# Designing a minibinder for a Zymobacter ARF GTPase-activating protein

The target is a Zymobacter GTPase-activating protein that regulates ARFs, or possibly one domain of it.

Target sequence: MTVATWTIDAYSLHWPLTAADGTTIDTLALKPILHGDHARIIEAYGDDDDRLIQLLSVSSGVDASVLEELRRPDYNSLAVRIAELVTQDAAHFMGSDRAARQDPDAPELLLPITVNGQQITSVTLSVPTLKASRLMTKYKTAYERAEFITAHCTGLMLPDLALLSVPDWNTLQERINDFLNETADSFQTGM

Starting binder sequence: MSAREDRIEFKVERFRFVYPGMPAEFIRRFLESVNFRGKTFSELAEALEREAKDNELLSGFRRRR

Predicted complex (target, then binder):
């Protein structure tokens, strides 16, 4: 299907929640988690459960204080779903036909982003220069280095990178890791 | 810190999210010992679980169910 879209399951709570306004919540609609939100949450919280609650909050739109009242088995089920949204590669969420057609140097985005009013549905990667890889080392943290080299390889600005879904970000990181660490003979030159 | 060390650390964090309580050093040594190029996250996770089961001190760790 050439017009495949990413669909994320709604989760039906076994034990419904009550929102602050008294409304019953019996279903959580989980949206893709964006790289910018993921990075912010990982930086802001050290505790694993705090991170999960905050990720679940941005994904569902439900306040973290309400989510603290989740019954443990529902929390456990939701934690599995959240883990997939932030740890898997984009291909995990594609059908096998679409995944097999991906060009690693121009992967399709599961979640299109808008850049300067234009929708971007795929990202083309340029191989970094030695100069860029040396400039990358001037940044103090692994996160800053990843942001710099990803912006260089994609031509996107940092605010645009924040809009990528985490699986799309993970896919780009895998190819960029190849560029930075593999020798040239490990890349295909065609038939 | 080298570009490879950064990439391993990002993978360690992803695996720690899936396997809460698994020691980061164990995951790091695993990642340093394998060629993870061309492998999906799920394929690496299965290999990590096999490595953990072969280690007497870690045989009880489980992926989030």
């Amino acid at each position: 299907m050439t017009v495949a879209t990413w669909t994320i399951d709604a989760y039906s709570l076994h034990w419904p929640l009550t929102a602050a306004d008294g409304t019953t919540i019996d279903t959580l609609a989980l949206k893709p988690i964006l790289h910018g939100d993921h990075a912010r949450i990982i930086e802001a919280y050290g505790d694993d459960d705090d991170r999960l609650i905050q990720l679940l909050s941005v994904s569902s739109g439900v306040d973290a204080s309400v989510l603290e009242e989740l019954r443990r088995p529902d929390y456990n089920s939701l934690a599995v779903r959240i883990a997939e949204l932030v740890t898997q590669d984009a291909a995990h969420f594609m059908g096998s036909d679409r995944a097999a057609r991906q060009d690693p140097d121009a992967p399709e985005l599961l979640l299109p982003i808008t850049v300067n009013g234009q929708q971007i549905t795929s990202v083309t990667l340029s191989v970094p220069t030695l100069k860029a890889s040396r400039l990358m080392t001037k940044y103090k943290t692994a996160y800053e280095r990843a942001e710099f080299i990803t912006a260089h390889c994609t031509g996107l600005m940092l605010p645009d990178l924040a809009l990528l879904s985490v699986p799309d970000w993970n896919t780009l990181q895998e190819r960029i890791n190849d560029f930075l660490n593999e020798t040239a003979d490990s890349f295909q030159t065609g038939m | 810190m080298s570009a490879r060390e950064d990439r391993i650390e990002f993978k360690v964090e992803r695996f720690r999210f899936v396997y809460p309580g698994m020691p980061a050093e164990f995951i790091r040594r695993f990642l340093e010992s394998v060629n993870f190029r061309g492998k999906t996250f799920s394929e690496l996770a299965e290999a990590l679980e096999r490595e953990a089961k072969d280690n007497e001190l870690l045989s009880g760790f489980r992926r989030r169910r």

All structures and outcomes here are computed predictions, with no binding measurements behind them.

## 1. Glu13→His + Phe41→Lys

In the starting binder, the first parent, Glu13 grazes target Arg51. Phe41, on helix 3, rests against target Thr87 and hydrogen-bonds through its backbone to Asp89. What do these substitutions do?

Prediction: The complex is strongly destabilized, and no reliable pose emerges. Lysine may be a poor replacement for the ring against Thr87, though neither substitution is tested alone.

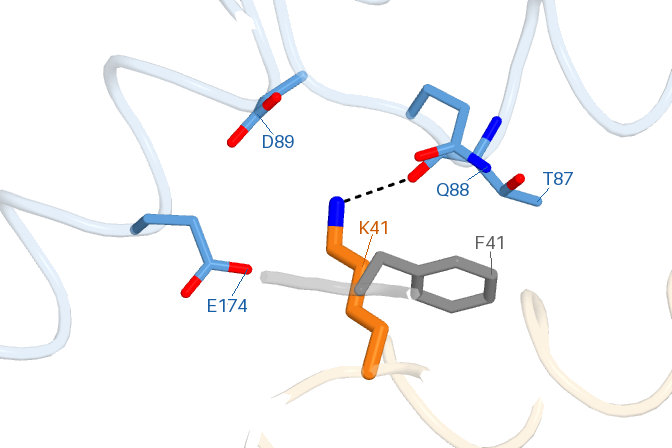
Phe41→Lys near target Thr87 and Asp89, with the old side chain gray, the new one orange and target residues blue. Dashes in these pictures mark polar contacts in a single prediction; the text follows the consensus of the predictions, so the two can differ.

## 2. Met1→Val + Phe10→Gln

Binder Met1 brushes target Arg145, while Phe10, on helix 1, lies against target Ala142 and Ala146. How do valine and glutamine compare?

Prediction: Binding improves, and this mutant becomes the parent. Val1 settles against Arg145, Gln10 hydrogen-bonds to target Gln173 and Asn177, and binder Arg7 gains a bond to the Asn177 backbone. An amide can both donate and accept hydrogen bonds, which may suit these polar neighbors better than a ring.

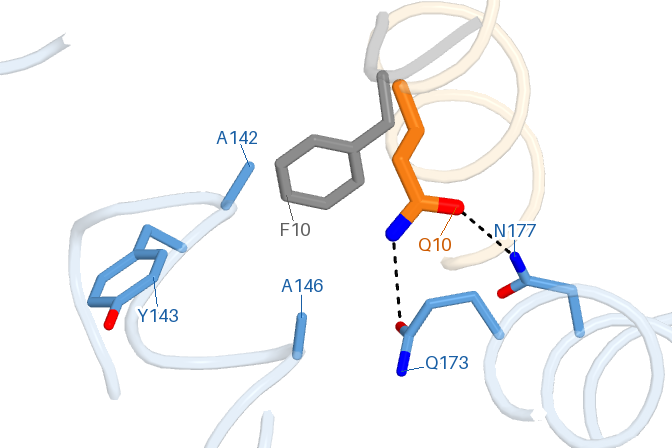
Phe10→Gln among target Ala142, Ala146, Gln173 and Asn177.

## 3. Arg14→Glu + Arg37→Ala

Binder Arg14 forms salt bridges with target Asp89 and Glu174, bonds to the Thr87 backbone and touches Asn170. The binder's loop residue Arg37 pairs with target Asp178, touches Glu182 and hydrogen-bonds to Ser186. What follows when both change?

Prediction: Binding is severely impaired. Glu14 keeps only contact with Thr87, Ala37 only with Glu182, and binder Gln10 loses its hydrogen bonds. Removing two positive charges from this acidic surface and adding a negative one probably explains the loss.

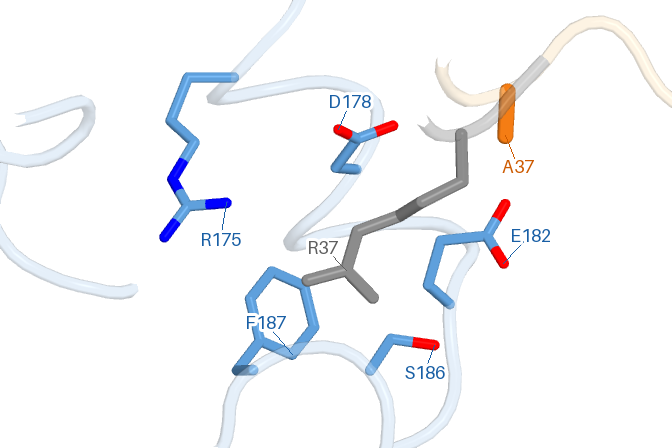
Arg37→Ala beside target Asp178, Glu182 and Ser186.

## 4. Arg7→Leu + Arg65→Val

Binder Arg7 contacts target Asn177 and forms salt bridges with Glu174, Asp178 and Glu182. The binder's last residue, Arg65, skims target Val80. How do hydrophobic replacements fare?

Prediction: They destabilize the complex. Leu7 still touches Asn177 and Val65 stays peripheral, but the three salt bridges vanish, as do binder Gln10's hydrogen bonds. Disturbing that neighboring polar network may matter more than losing the charge.

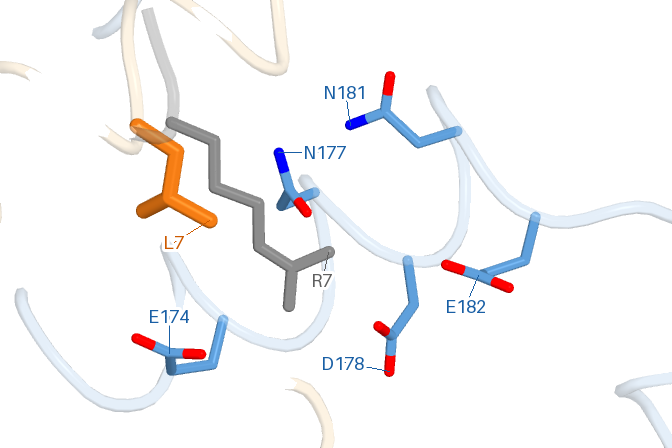
Arg7→Leu facing target Glu174, Asn177, Asp178 and Glu182.

## 5. Lys11→Arg + Phe17→Asn

Binder Lys11 pairs with target Glu174, and Phe17 nestles among target Leu52, Leu55, Ala83, Val86 and Thr87. What is the effect of replacing both?

Prediction: The mutant greatly impairs binding and cannot be placed with confidence. Arginine preserves the charge, so the likelier cause is putting a small, polar asparagine into a largely hydrophobic pocket.

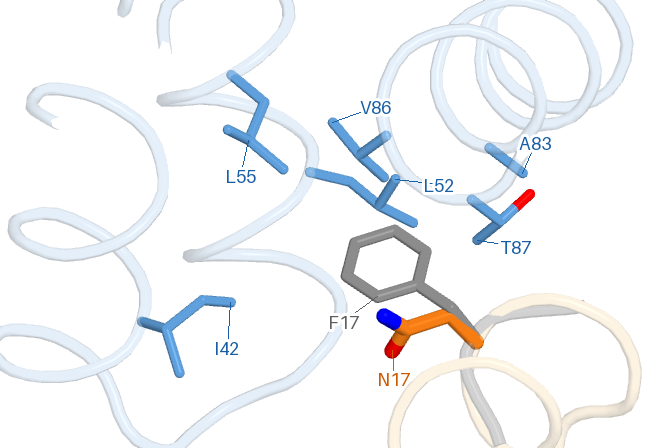
Phe17→Asn, laid onto the parent's pose, among target Leu52, Leu55, Ala83 and Val86.

## 6. Arg14→Thr + Arg37→His

Binder Arg14 reaches target Asp89 and Glu174, and Arg37 reaches target Asp178 and Ser186. What happens with shorter polar side chains?

Prediction: The complex is sharply destabilized, with no dependable pose. Threonine and a mostly neutral histidine presumably lack the reach and charge to engage the target's carboxylates.

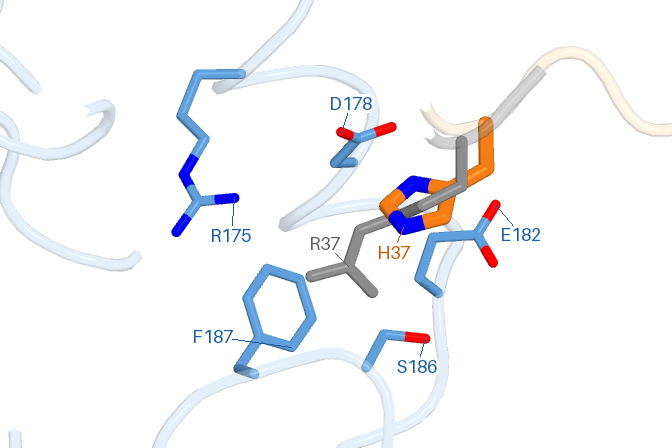
Arg37→His near target Asp178, Glu182 and Ser186.

## 7. Ala3→Phe + Val34→Ile

Binder Ala3, early in helix 1, touches target Leu180, while Val34, in a binder loop, has no lasting target contact. What does added bulk do?

Prediction: It stabilizes the complex, and both substitutions pass into the parent. Phe3 spreads across target Ser133, Met136, Thr137 and Leu180, whereas Ile34 still has no steady partner. The ring's wider coverage is the probable reason, although an effect of Ile34 within the binder remains possible.

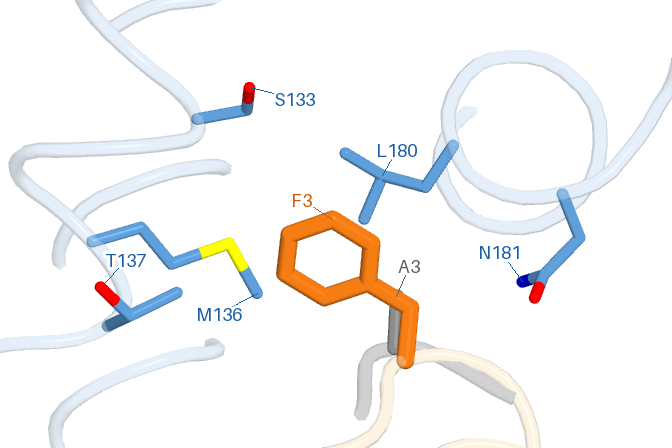
Ala3→Phe with target Ser133, Met136, Thr137 and Leu180.

## 8. Thr40→Ala + Phe41→Trp

Binder Thr40 lightly contacts target Asp89, and Phe41 leans on target Thr87. How does the interface respond to alanine and a larger ring?

Prediction: Binding is heavily impaired, and the pose is uncertain. Tryptophan may be too bulky here, or removing Thr40 may unsettle the start of helix 3.

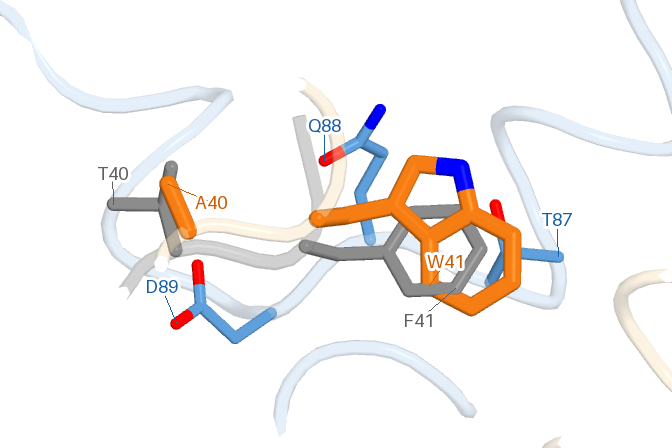
Thr40→Ala + Phe41→Trp beside target Thr87, Gln88 and Asp89.

## 9. Arg4→Thr + Phe41→Asn

Binder Arg4 hydrogen-bonds through its backbone to target Asn181, while Phe41 meets target Thr87 and Asp89. What do two small polar residues bring?

Prediction: They greatly destabilize the complex. Thr4 bonds to target Asn177 and Asn181, and Asn41 to the Thr87 backbone, but the pose shifts. Binder Phe3 changes partners, and Arg7 loses target Asp178. The new hydrogen bonds apparently cannot replace the original fit, which may depend on Phe41's shape.

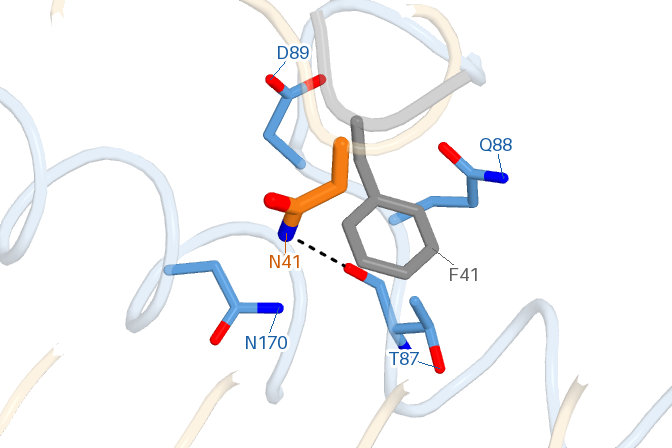
Phe41→Asn near target Thr87, Asp89 and Asn170.

## 10. Val1→Met + Phe17→Tyr

Binder Val1 contacts target Thr137 and Arg145, and Phe17 occupies the pocket by target Leu52 and Leu55. Do a longer side chain and an added hydroxyl matter?

Prediction: Binding is essentially unchanged, so the parent stays. Met1 keeps the same partners. Tyr17 retains the pocket contacts and adds a hydrogen bond to target His38, while binder Val18 loses Thr87. Gains and losses may cancel.

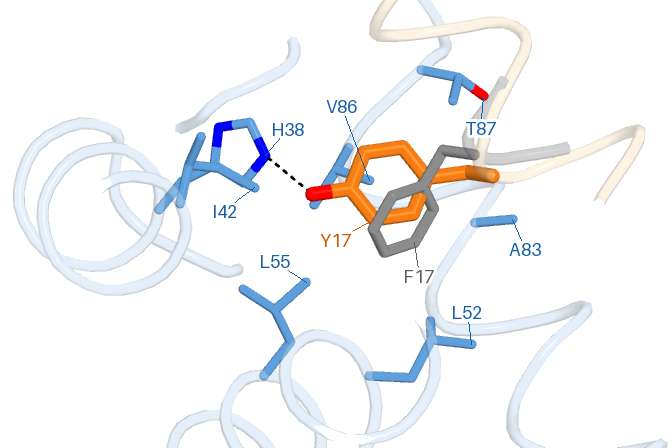
Phe17→Tyr among target His38, Leu52, Leu55 and Thr87.

## 11. Arg7→Tyr + Arg14→Ile

Between them, binder Arg7 and Arg14 form salt bridges with target Asp89, Glu174, Asp178 and Glu182. What if both become uncharged?

Prediction: Binding is drastically impaired, leaving no trustworthy pose. Isoleucine cannot reproduce Arg14's polar contacts, a plausible cause, though tyrosine's bulk could contribute.

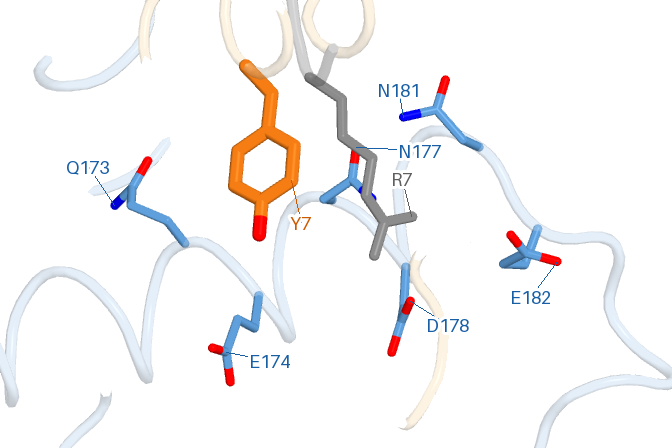
Arg7→Tyr facing target Glu174, Asn177, Asp178 and Glu182.

## 12. Arg7→Ala + Phe17→Tyr

Binder Arg7 lies against target Asn177 amid three salt bridges, and Phe17 sits in the target's leucine-lined pocket. How does this pairing fare?

Prediction: The complex is stabilized, making this mutant the parent. Ala7 keeps the Asn177 contact, and Tyr17 again bonds to target His38. Binder Gln10 now also presses against target Gln173, and binder Arg16 gains contacts with target Asp48 and the Gly46 backbone.

Tyr17 brings no net gain alongside Met1, so alanine may help by giving its neighbors room, but its effect is not isolated. Arg7's salt bridges appear dispensable.

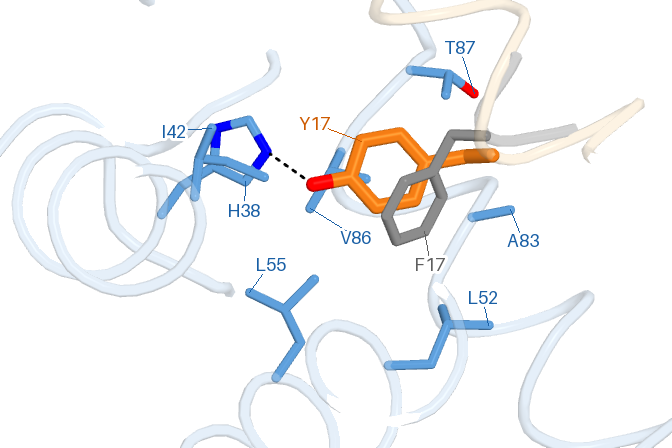
Phe17→Tyr with target His38, Leu52, Leu55 and Val86.

## 13. Val1→Ser + Lys11→Ala

Binder Val1 rests on target Thr137 and Arg145, while Lys11 pairs with target Glu174. What does trimming both do?

Prediction: It impairs binding. Ser1 only grazes target Asn181, and Ala11 has no steady partner. Binder Arg14 also loses its bridge to target Asp89, and Arg37 a hydrogen bond to target Ser186. Several small losses probably add up.

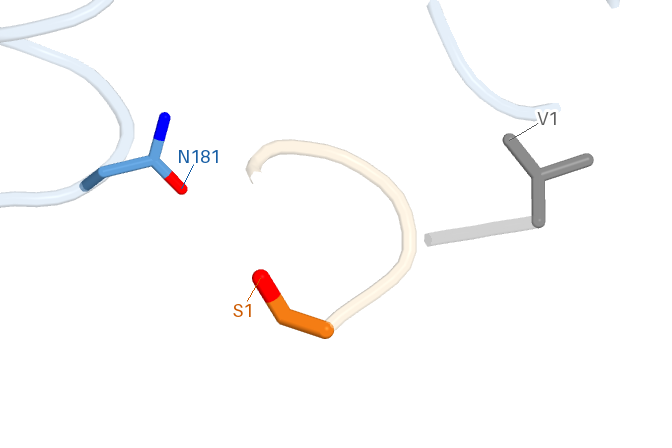
Val1→Ser near target Asn181, with the parent laid onto the mutant's pose.

## 14. Arg37→Lys + Glu43→Gln

Binder Arg37 now bridges to target Asp178 and Glu182 and bonds to Ser186, while binder Glu43 has no regular target contact. Do conservative substitutions register?

Prediction: Stability is about the same, and the parent is kept. Lys37 lies against both acids without the salt bridges or hydrogen bonds, and Gln43 stays unengaged. A long, positive side chain may be enough at 37.

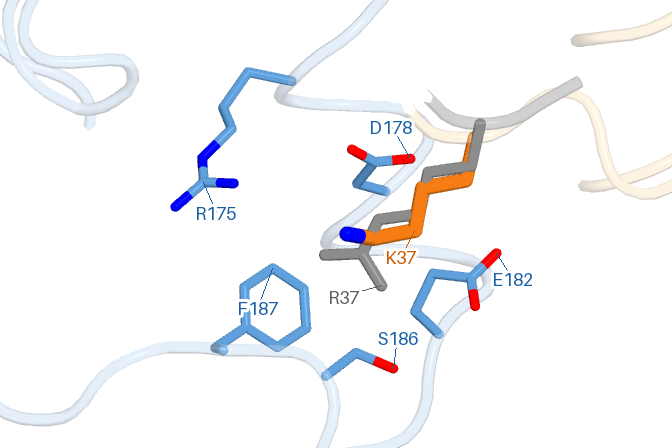
Arg37→Lys beside target Asp178, Glu182 and Ser186.

## 15. Arg14→Tyr + Arg16→Gln

Binder Arg14 links target Asp89 and Glu174. Arg16 pairs with target Asp48 and bonds to the Gly46 backbone, though close to the target's positive Arg51. What does neutralizing both do?

Prediction: The mutant destabilizes the complex. Tyr14 touches target Thr87 and hydrogen-bonds to Asn170, but Gln16 disengages and binder Gln10 loses its bonds. Tyrosine seems to replace only part of what Arg14 supplies.

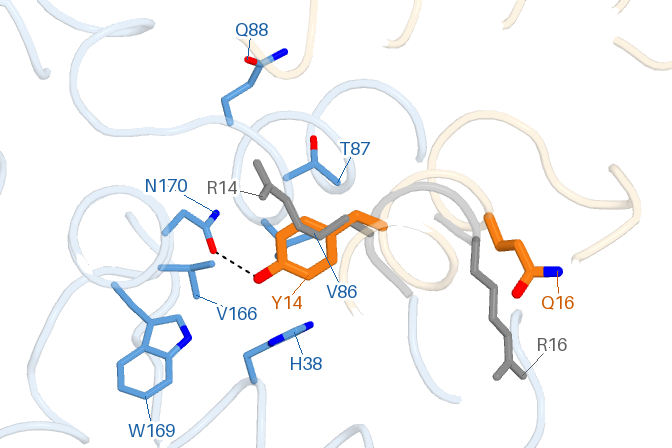
Arg14→Tyr + Arg16→Gln with target His38, Thr87 and Asn170.

## 16. Lys11→Tyr + Arg37→Lys

Binder Lys11 pairs with target Glu174, and Arg37 with target Asp178 and Glu182. How do tyrosine and lysine compare?

Prediction: Binding holds roughly level, and the parent remains. Tyr11 scarcely reaches Glu174, while Lys37 contacts both its acids, target Phe187 and the Ser186 backbone. Binder Arg14 again loses Asp89. Since both this bridge and Lys11's can go, Val1→Ser may have mattered in mutant 13.

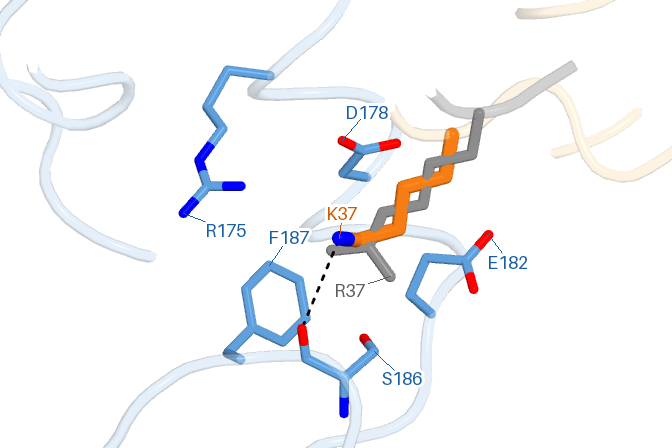
Arg37→Lys near target Asp178, Glu182, Ser186 and Phe187.

## 17. Ser42→Asp + Glu43→Gln

Binder Ser42 hydrogen-bonds to target Gln88, and binder Glu43 lacks a steady partner. What if the negative charge moves by one position?

Prediction: There is no appreciable change, and neither substitution is kept. Asp42 preserves the Gln88 bond and Gln43 adds no contact, which likely explains the tie.

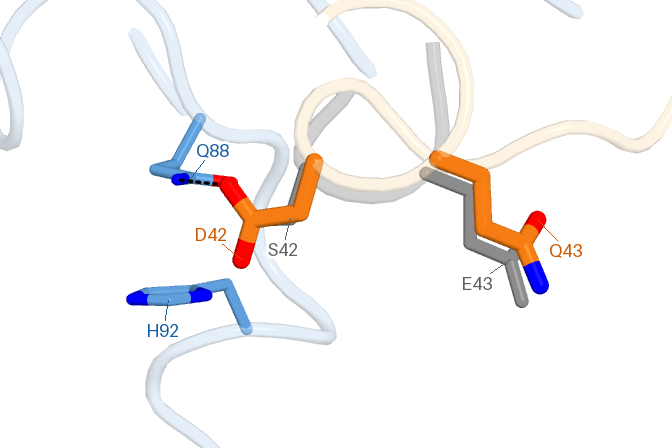
Ser42→Asp + Glu43→Gln beside target Gln88 and His92.

## What this target wants from a binder

The best design is mutant 12, carrying Met1→Val + Ala3→Phe + Arg7→Ala + Phe10→Gln + Phe17→Tyr + Val34→Ile. It is predicted to improve binding greatly over the start, with a confidently modelled interface.

Final binder sequence: VSFREDAIEQKVERFRYVYPGMPAEFIRRFLESINFRGKTFSELAEALEREAKDNELLSGFRRRR

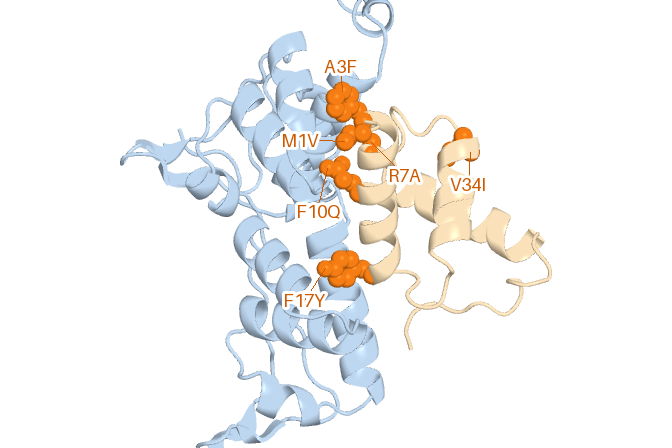
The final complex, with the target pale blue, the binder pale orange and side chains that differ from the start as orange spheres.

The predictions favor a first helix with aromatic ends and a polar middle. Binder Phe3 covers target Met136 and Leu180, and Phe or Tyr at 17 fills the pocket by target Leu52 and Leu55. Between them, a small Ala7 accompanies Gln10, which bonds to target Gln173 and Asn177, while Arg14 engages target Asp89 and Glu174. Beyond that helix, they favor Phe41 against target Thr87, Arg or Lys at 37 beside target Asp178 and Glu182, and probably a hydrophobic first residue.

Binder positions 11, 42 and 43 appear to tolerate some change. With the caution that every substitution comes paired with another, the predictions argue against replacing Arg14 or Phe41, putting a small polar residue at 17, removing the charge at 37, or placing leucine or tyrosine at 7.